Researcher: A tryptophan lies among phenylalanines and charged loops at this site on TrmO, the bacterial tRNA (N6-threonylcarbamoyladenosine(37)-N6)-methyltransferase.

The target sequence is MDDRVFEIFPVGFVRKRRGNVKIEISKPFLEGLEGIEAFSQIIVLWWFDRNDSPDKRSILKVHPMGDKSNPLRGVFATRSPVRPNLLGLSVCRLLDIRGSVLKLDAIDAFDGTPVIDIKPCSTEEGEMIGKRLA

The starting design, a 94-residue minibinder, is SEEDEVLDRFDDFIDQLDEVARKGIVSSDSVDYMIYYLMDLADKPSDPEFAKEIREIIKEAQKIFGSKISDKERLKQLRKLLKRAKRVLRKFRQ

Predicted complex (target, then binder):
Amino acid sequence: MDDRVFEIFPVGFVRKRRGNVKIEISKPFLEGLEGIEAFSQIIVLWWFDRNDSPDKRSILKVHPMGDKSNPLRGVFATRSPVRPNLLGLSVCRLLDIRGSVLKLDAIDAFDGTPVIDIKPCSTEEGEMIGKRLA
Amino acid sequence: SEEDEVLDRFDDFIDQLDEVARKGIVSSDSVDYMIYYLMDLADKPSDPEFAKEIREIIKEAQKIFGSKISDKERLKQLRKLLKRAKRVLRKFRQ
Repeated sequence: MDDRVFEIFPVGFVRKRRGNVKIEISKPFLEGLEGIEAFSQIIVLWWFDRNDSPDKRSILKVHPMGDKSNPLRGVFATRSPVRPNLLGLSVCRLLDIRGSVLKLDAIDAFDGTPVIDIKPCSTEEGEMIGKRLA
Repeated sequence: SEEDEVLDRFDDFIDQLDEVARKGIVSSDSVDYMIYYLMDLADKPSDPEFAKEIREIIKEAQKIFGSKISDKERLKQLRKLLKRAKRVLRKFRQ
């Protein structure tokens, strides 16, 4: 049995103020932004820090949206925050970059949410991964 | 106080819902996250009327996101839910 534990840590944080949505990248990781300005969309991996408890991380089946009228599903067949590793995923439009700050159109994580990683994506990839309301 | 913390957490839910309703950005991660966040909050109020309002908001949110309706109609219903949530916050924050 492989019982290895891997370290992850925030590279930045979600900042939301007066309708402005940003990711502030922590100083040690700033060089990782080089070249990101070439992309209009990015994938943001973030942490469900407001749902991080040992009890919830051990649950492997959920009713989607917590609605008991929905059939019980394995957590990997859902995007539920109830899961062993608390990774959230958003596809965001990258509107501007200034120093350590990435300005976004929106992100579906709370203000102060730890950002774990960022990856570029094409518009076509973003449409397949993320759904947006009209 | 413990009551103030519940109200602040409910306000955080309102802020997130407001962004979704204004900008139309919703992912499956966000929907479940907002609902589970509010479910954790529902048992916290000392005021049973506030707890009941939170539970009703949860049920309405589940209906909005679980229904097979157009994205335009879903946004319309989300805006109504946002107005309801703001009224609840004002009522219990007085």

How do they meet?

Modeller: The binder's second helix runs across the site, passing the target's Trp46, while its other helices and a loop add contacts. Structures and outcomes alike are computed by a model judging predicted interfaces, not measured. Each variant mutates the running best and is compared with it.

Researcher: What does I25W+F65Y do?

Modeller: Predicted binding is unchanged. In the binder's loop, Trp25 trades isoleucine's packing on target Ala106 and Arg132 for Lys131. Tyr65, in the third helix, settles against target Met65, but contacts elsewhere slip, so gains and losses may cancel.

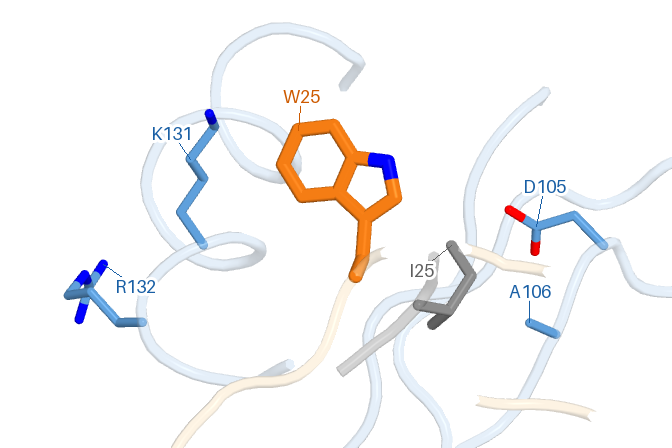
I25W near target Ala106, Lys131 and Arg132, with the old side chain gray, the new one orange and target residues blue. Each close-up shows one of several predicted models, with close polar atoms joined by dashes; some don't hold up in repeat predictions, and the text doesn't count them.

Researcher: And G24R+Y36F?

Modeller: It makes no real difference to predicted binding. The loop's new arginine only grazes target Arg132. In the second helix, Phe36 loses tyrosine's hydrogen bond to the target's His63 backbone but still packs on Met65, Gly66, Pro81 and Val82.

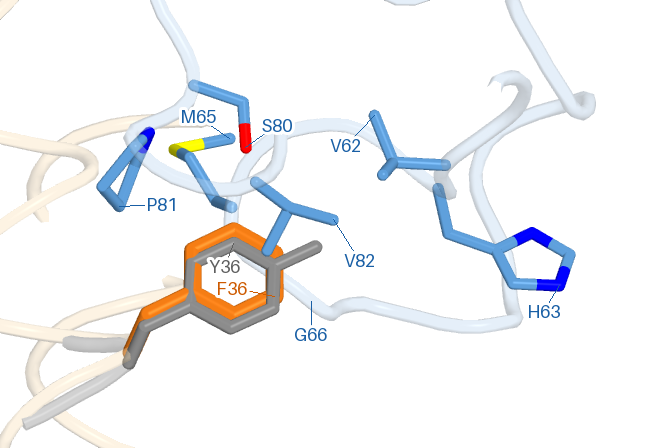
Y36F with target His63, Met65, Pro81 and Val82.

Researcher: What about V26E, in the loop?

Modeller: Predicted binding stays about level. Valine's packing on target Leu133 goes and the glutamate hardly reaches the target, so that contact seems dispensable.

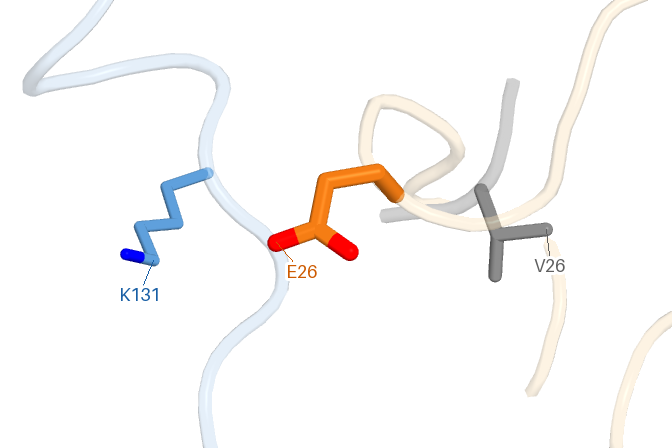
V26E near target Lys131, with the old binder laid onto the new pose.

Researcher: How does S30V+Y36F fare?

Modeller: It is a comparable predicted binder. Val30, in the second helix, rests on target Asp108 as serine does. Phe36 again gives up the bond to target His63, suggesting that the ring matters more than its hydroxyl.

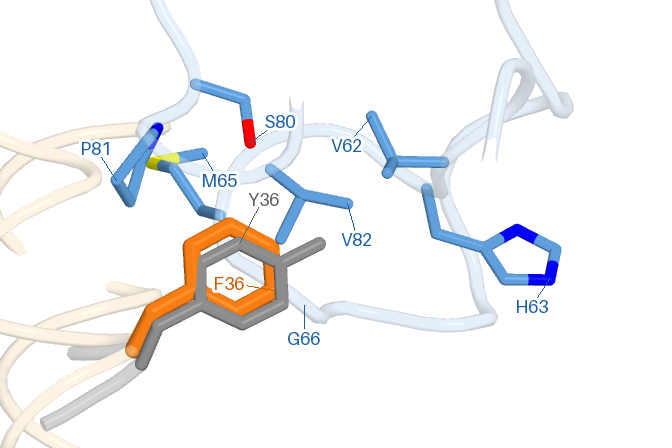
Y36F beside target His63, Gly66, Pro81 and Val82.

Researcher: And D40E+Q62R?

Modeller: Predicted binding holds steady. Glu40, in the second helix, preserves the salt bridge to target Lys56. Arg62, in the third, keeps glutamine's contacts with the target's Met65 backbone and Asp67 and adds a hydrogen bond to the Gly66 backbone, without evident benefit.

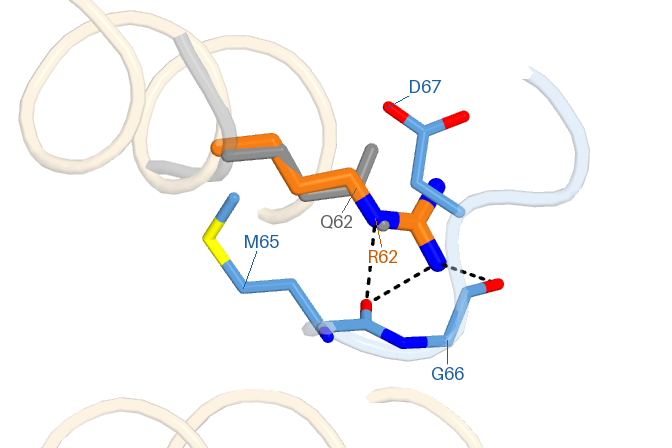
Q62R with target Met65, Gly66 and Asp67.

Researcher: What comes of E19D+F65L?

Modeller: The pair leaves predicted binding unchanged. The shorter acid in the first helix still forms a salt bridge with target Lys16, and binder Leu65, like phenylalanine, only brushes target Met65.

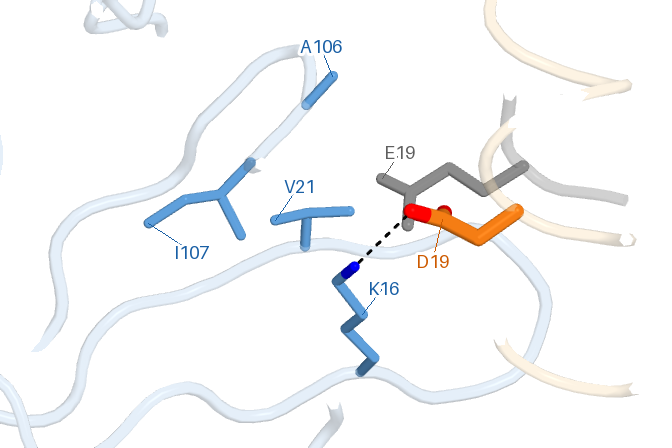
E19D with target Lys16, Val21, Ala106 and Ile107.

Researcher: And V26L?

Modeller: Predicted binding is much the same. The larger hydrophobic side chain packs on target Leu133 just as valine does.

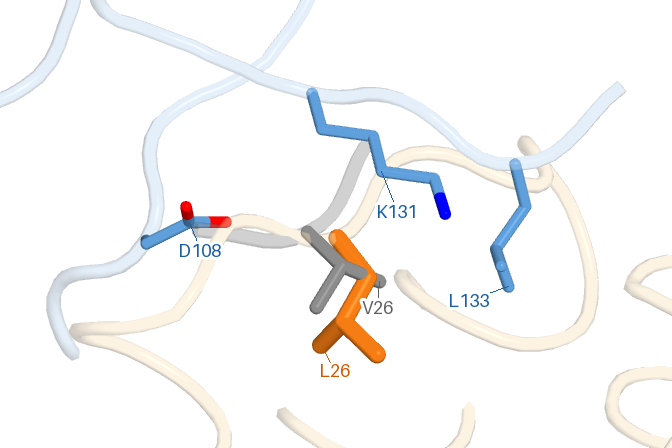
V26L near target Asp108, Lys131 and Leu133.

Researcher: What about E19D alone?

Modeller: It is neither a better nor a poorer predicted binder. The salt bridge to target Lys16 persists, so either acid appears long enough.

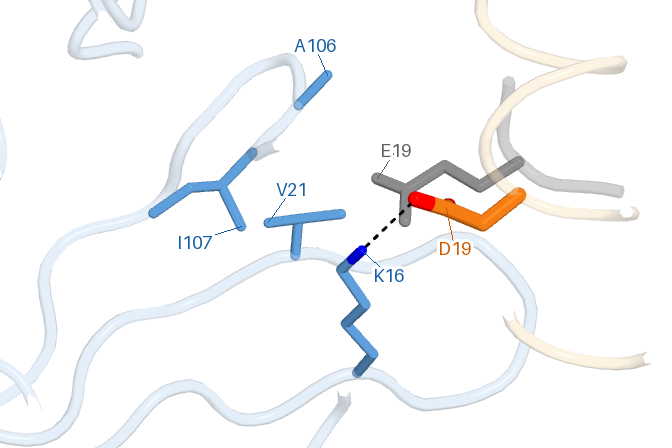
E19D alongside target Lys16 and Ala106.

Researcher: What does Q16L do?

Modeller: It is predicted to boost binding and becomes the running best. In the first helix, glutamine hydrogen-bonds to target Lys16 and touches Phe110. Leucine gives up that bond but packs along target Asp108, Ala109 and Phe110, while binder Asp12 and Glu19 gain contacts with the same loop. A nonpolar side chain probably suits the alanine and phenylalanine better.

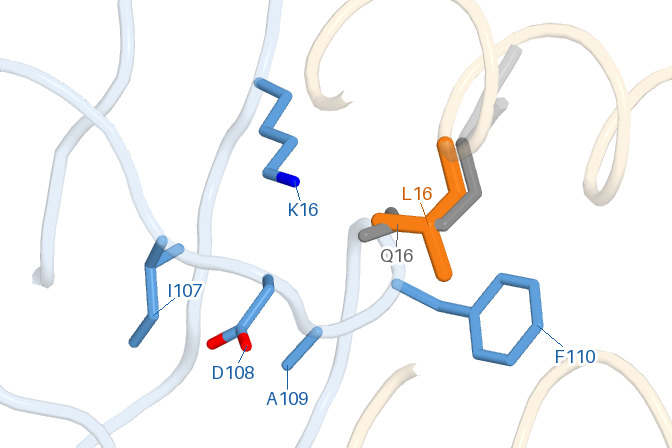
Q16L with target Lys16, Asp108, Ala109 and Phe110.

Researcher: With Leu16 carried forward, how does S30H+Y33L fare?

Modeller: It is a far poorer predicted binder. In the second helix, Tyr33 packs against target Trp46, Phe48, Arg50, Asn51, Pro81 and Phe110 and hydrogen-bonds to the backbone of Asp49 and Arg50. Leucine reaches only Phe48 and Asp108. His30 also loses the hydrogen bond serine now makes to target Asp108. The emptied aromatic pocket is a likely cause, though the mutations can't be separated here.

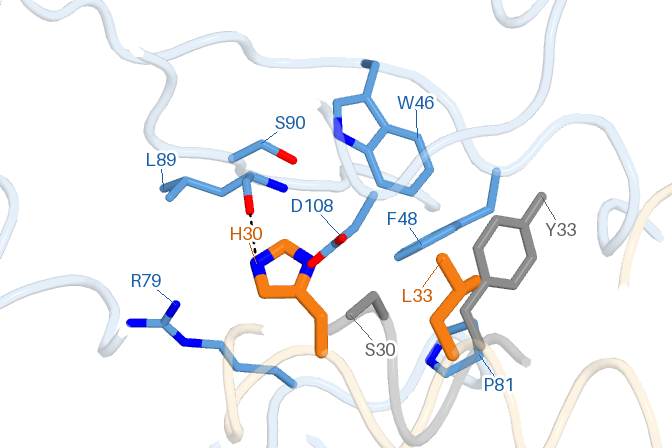
S30H+Y33L with target Trp46, Phe48, Pro81 and Asp108.

Researcher: And Y33N by itself?

Modeller: Predicted binding is reduced. Asparagine touches only target Phe48. Although polar, it seems too short to fill the pocket or reach the backbone that tyrosine bonds to.

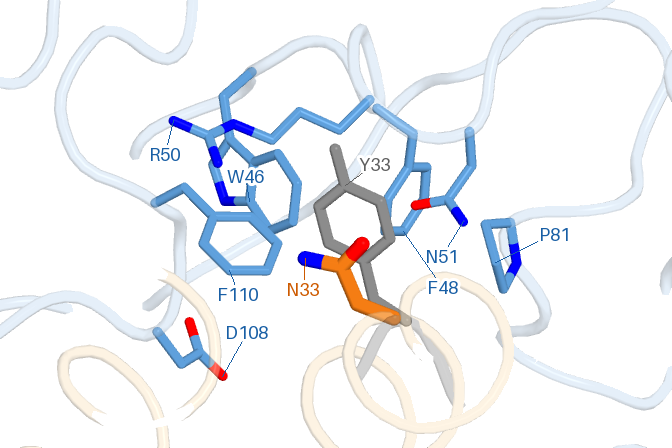
Y33N with target Trp46, Phe48, Arg50 and Phe110.

Researcher: What about I25M+D32E?

Modeller: This is a better predicted binder and the new running best. Met25 retains isoleucine's current packing on target Ala106, Ile107 and Arg132, though not Asp108. In the second helix, the longer Glu32 stays on target Met65 and Ser80, adds packing on Arg79 and makes a hydrogen bond to the Met65 backbone. Binder Ser30 and Tyr36 also pick up bonds to the target's backbone. Extra reach may help, but neither mutation can be credited alone.

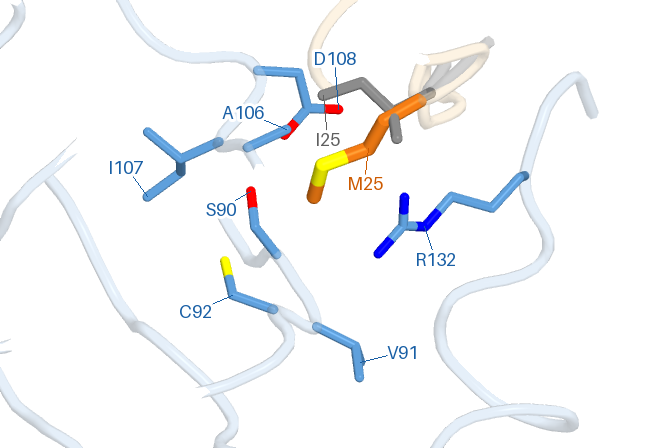
I25M with target Ala106, Ile107, Asp108 and Arg132.

Researcher: Building on that, what does Y37S do?

Modeller: It is predicted to diminish binding sharply. Tyr37, a helical turn beyond Tyr33, lies against target Arg50 and Phe110. Serine keeps only the Phe110 contact, and binder Tyr33 loses touch with target Asn51. A broad ring probably both covers the arginine and supports its neighbour.

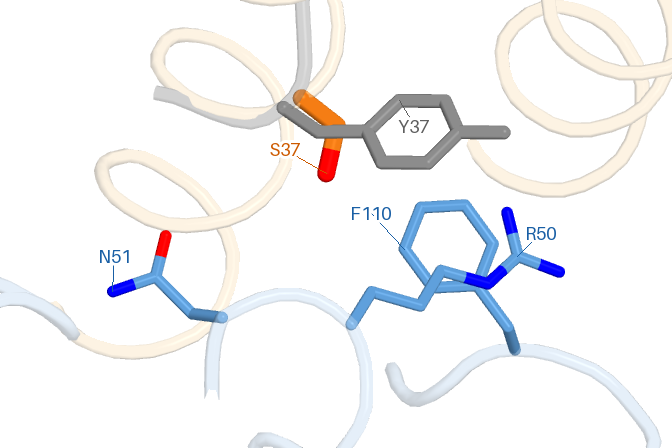
Y37S with target Arg50, Asn51 and Phe110.

Researcher: And Y33F?

Modeller: Predicted binding is reduced. The ring still packs on target Trp46, Phe48, Pro81 and Phe110, but loses Arg50, Asn51 and the backbone hydrogen bonds. Binder Ser27, Ser30 and Tyr36 shed bonds too, suggesting that this hydroxyl helps seat the whole helix.

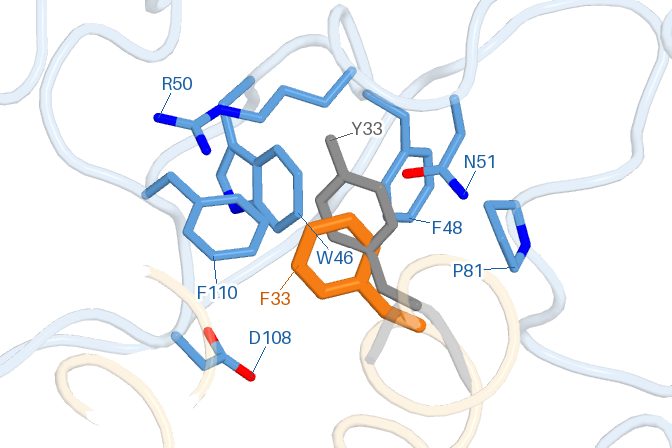
Y33F with target Trp46, Phe48, Arg50 and Asn51.

Researcher: How about D71E+L75M, in the fourth helix?

Modeller: It is a poorer predicted binder. Asp71 packs on target Leu133 and Leu75 brushes it, whereas neither replacement holds a steady contact. Binder Val26 loses Leu133 as well. Releasing that target residue from several sides may be the cost, though each mutation's share is unknown.

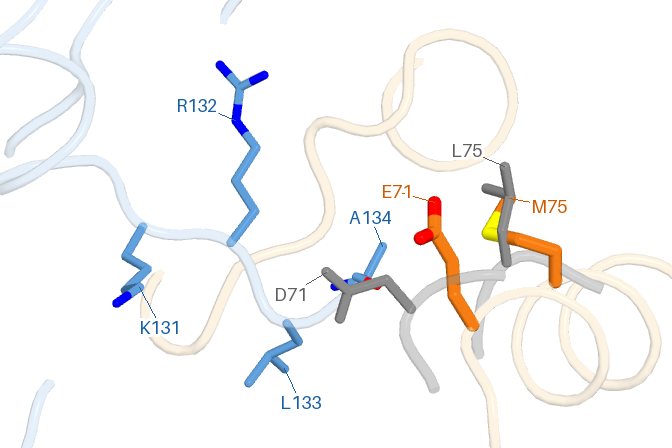
D71E+L75M with target Lys131, Arg132, Leu133 and Ala134.

Researcher: And D40S?

Modeller: Predicted binding is essentially unchanged. The salt bridge to target Lys56 disappears and serine finds no lasting partner, so that charge pair seems to contribute little.

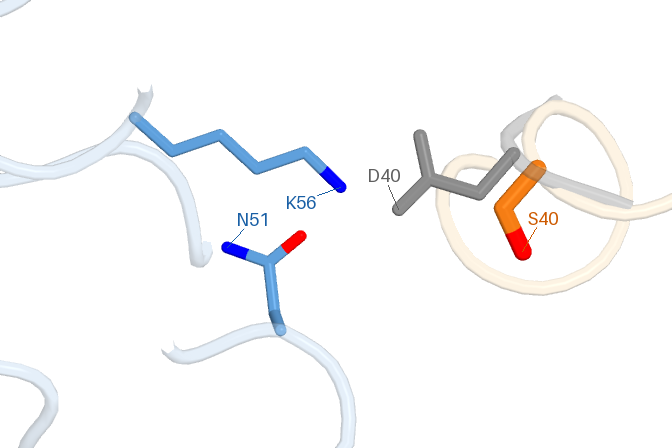
D40S with target Asn51 and Lys56.

Researcher: What does V31A do?

Modeller: Predicted binding is improved, and this becomes the running best. Neither valine nor alanine at this second-helix position steadily touches the target here, so direct contacts don't explain it. Binder Phe65 now packs on target Met65, perhaps because the smaller side chain makes room.

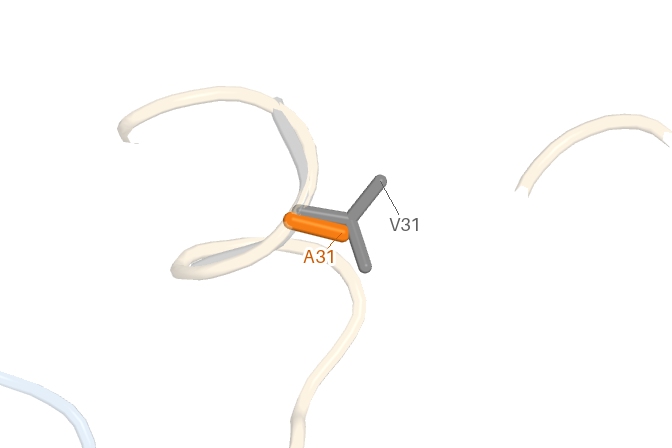
V31A, with no target residue close enough to be drawn.

Researcher: What about Y33F with Ala31 in place?

Modeller: Again it is predicted to diminish binding. Phenylalanine holds target Trp46, Phe48 and Phe110 but loses Arg50, Asn51, Pro81 and the bonds to the Asp49 and Arg50 backbone. Binder Ser27 also lets go of target Asp108. The ring alone appears insufficient.

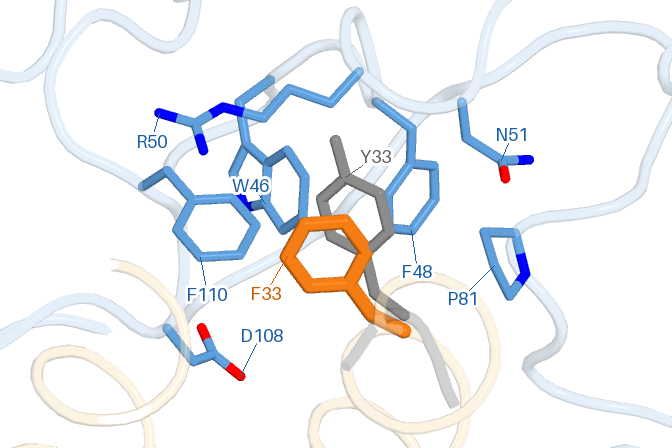
Y33F among target Trp46, Phe48, Pro81 and Phe110.

Researcher: And M39Q?

Modeller: Predicted binding hardly moves. In the second helix, glutamine packs on target Gly66 as methionine does and adds a hydrogen bond to its backbone, which may only repay the cost of shedding water.

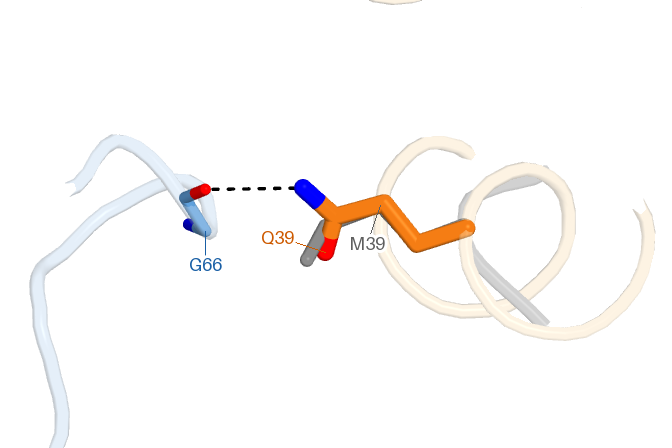
M39Q with target Gly66.

Researcher: Which design comes out best overall?

Modeller: The one carrying Q16L+I25M+V31A+D32E, a far better predicted binder than the start, with a confidently modelled interface.

Its sequence is SEEDEVLDRFDDFIDLLDEVARKGMVSSDSAEYMIYYLMDLADKPSDPEFAKEIREIIKEAQKIFGSKISDKERLKQLRKLLKRAKRVLRKFRQ

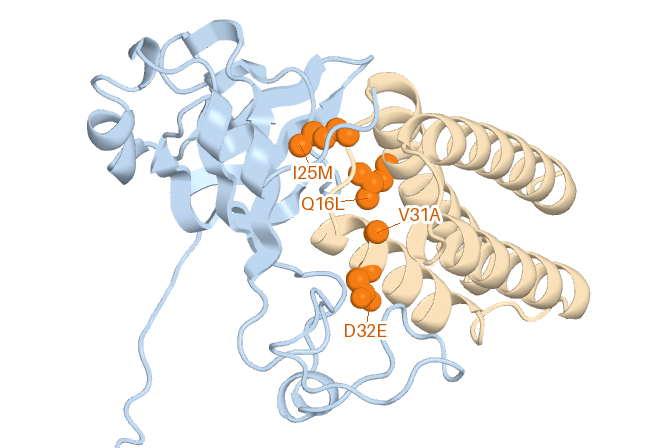
The whole final complex, target pale blue and binder pale orange, with side chains that differ from the start as orange spheres.

Researcher: So what does this target want from a binder?

Modeller: The predictions favor two tyrosines on the binder's second helix. Tyr33 supplies a ring for the pocket formed by target Trp46, Phe48, Pro81 and Phe110, and a hydroxyl for the backbone of Asp49 and Arg50. Tyr37 covers target Arg50 and Phe110. Around them, the predictions favor nonpolar leucine at binder position 16 against target Ala109 and Phe110, small alanine at 31, and Met25 together with Glu32, the latter reaching target Met65 and Arg79.

Binder position 36 tolerates either phenylalanine or tyrosine, 19 takes either acid, and 26, 39 and 40 accept changes in polarity or charge. The predictions argue against shrinking Tyr33 or Tyr37, removing the Tyr33 hydroxyl, or pulling the fourth helix's Asp71 and Leu75 away from target Leu133. An extra hydrogen bond at the rim is not, by itself, expected to strengthen binding.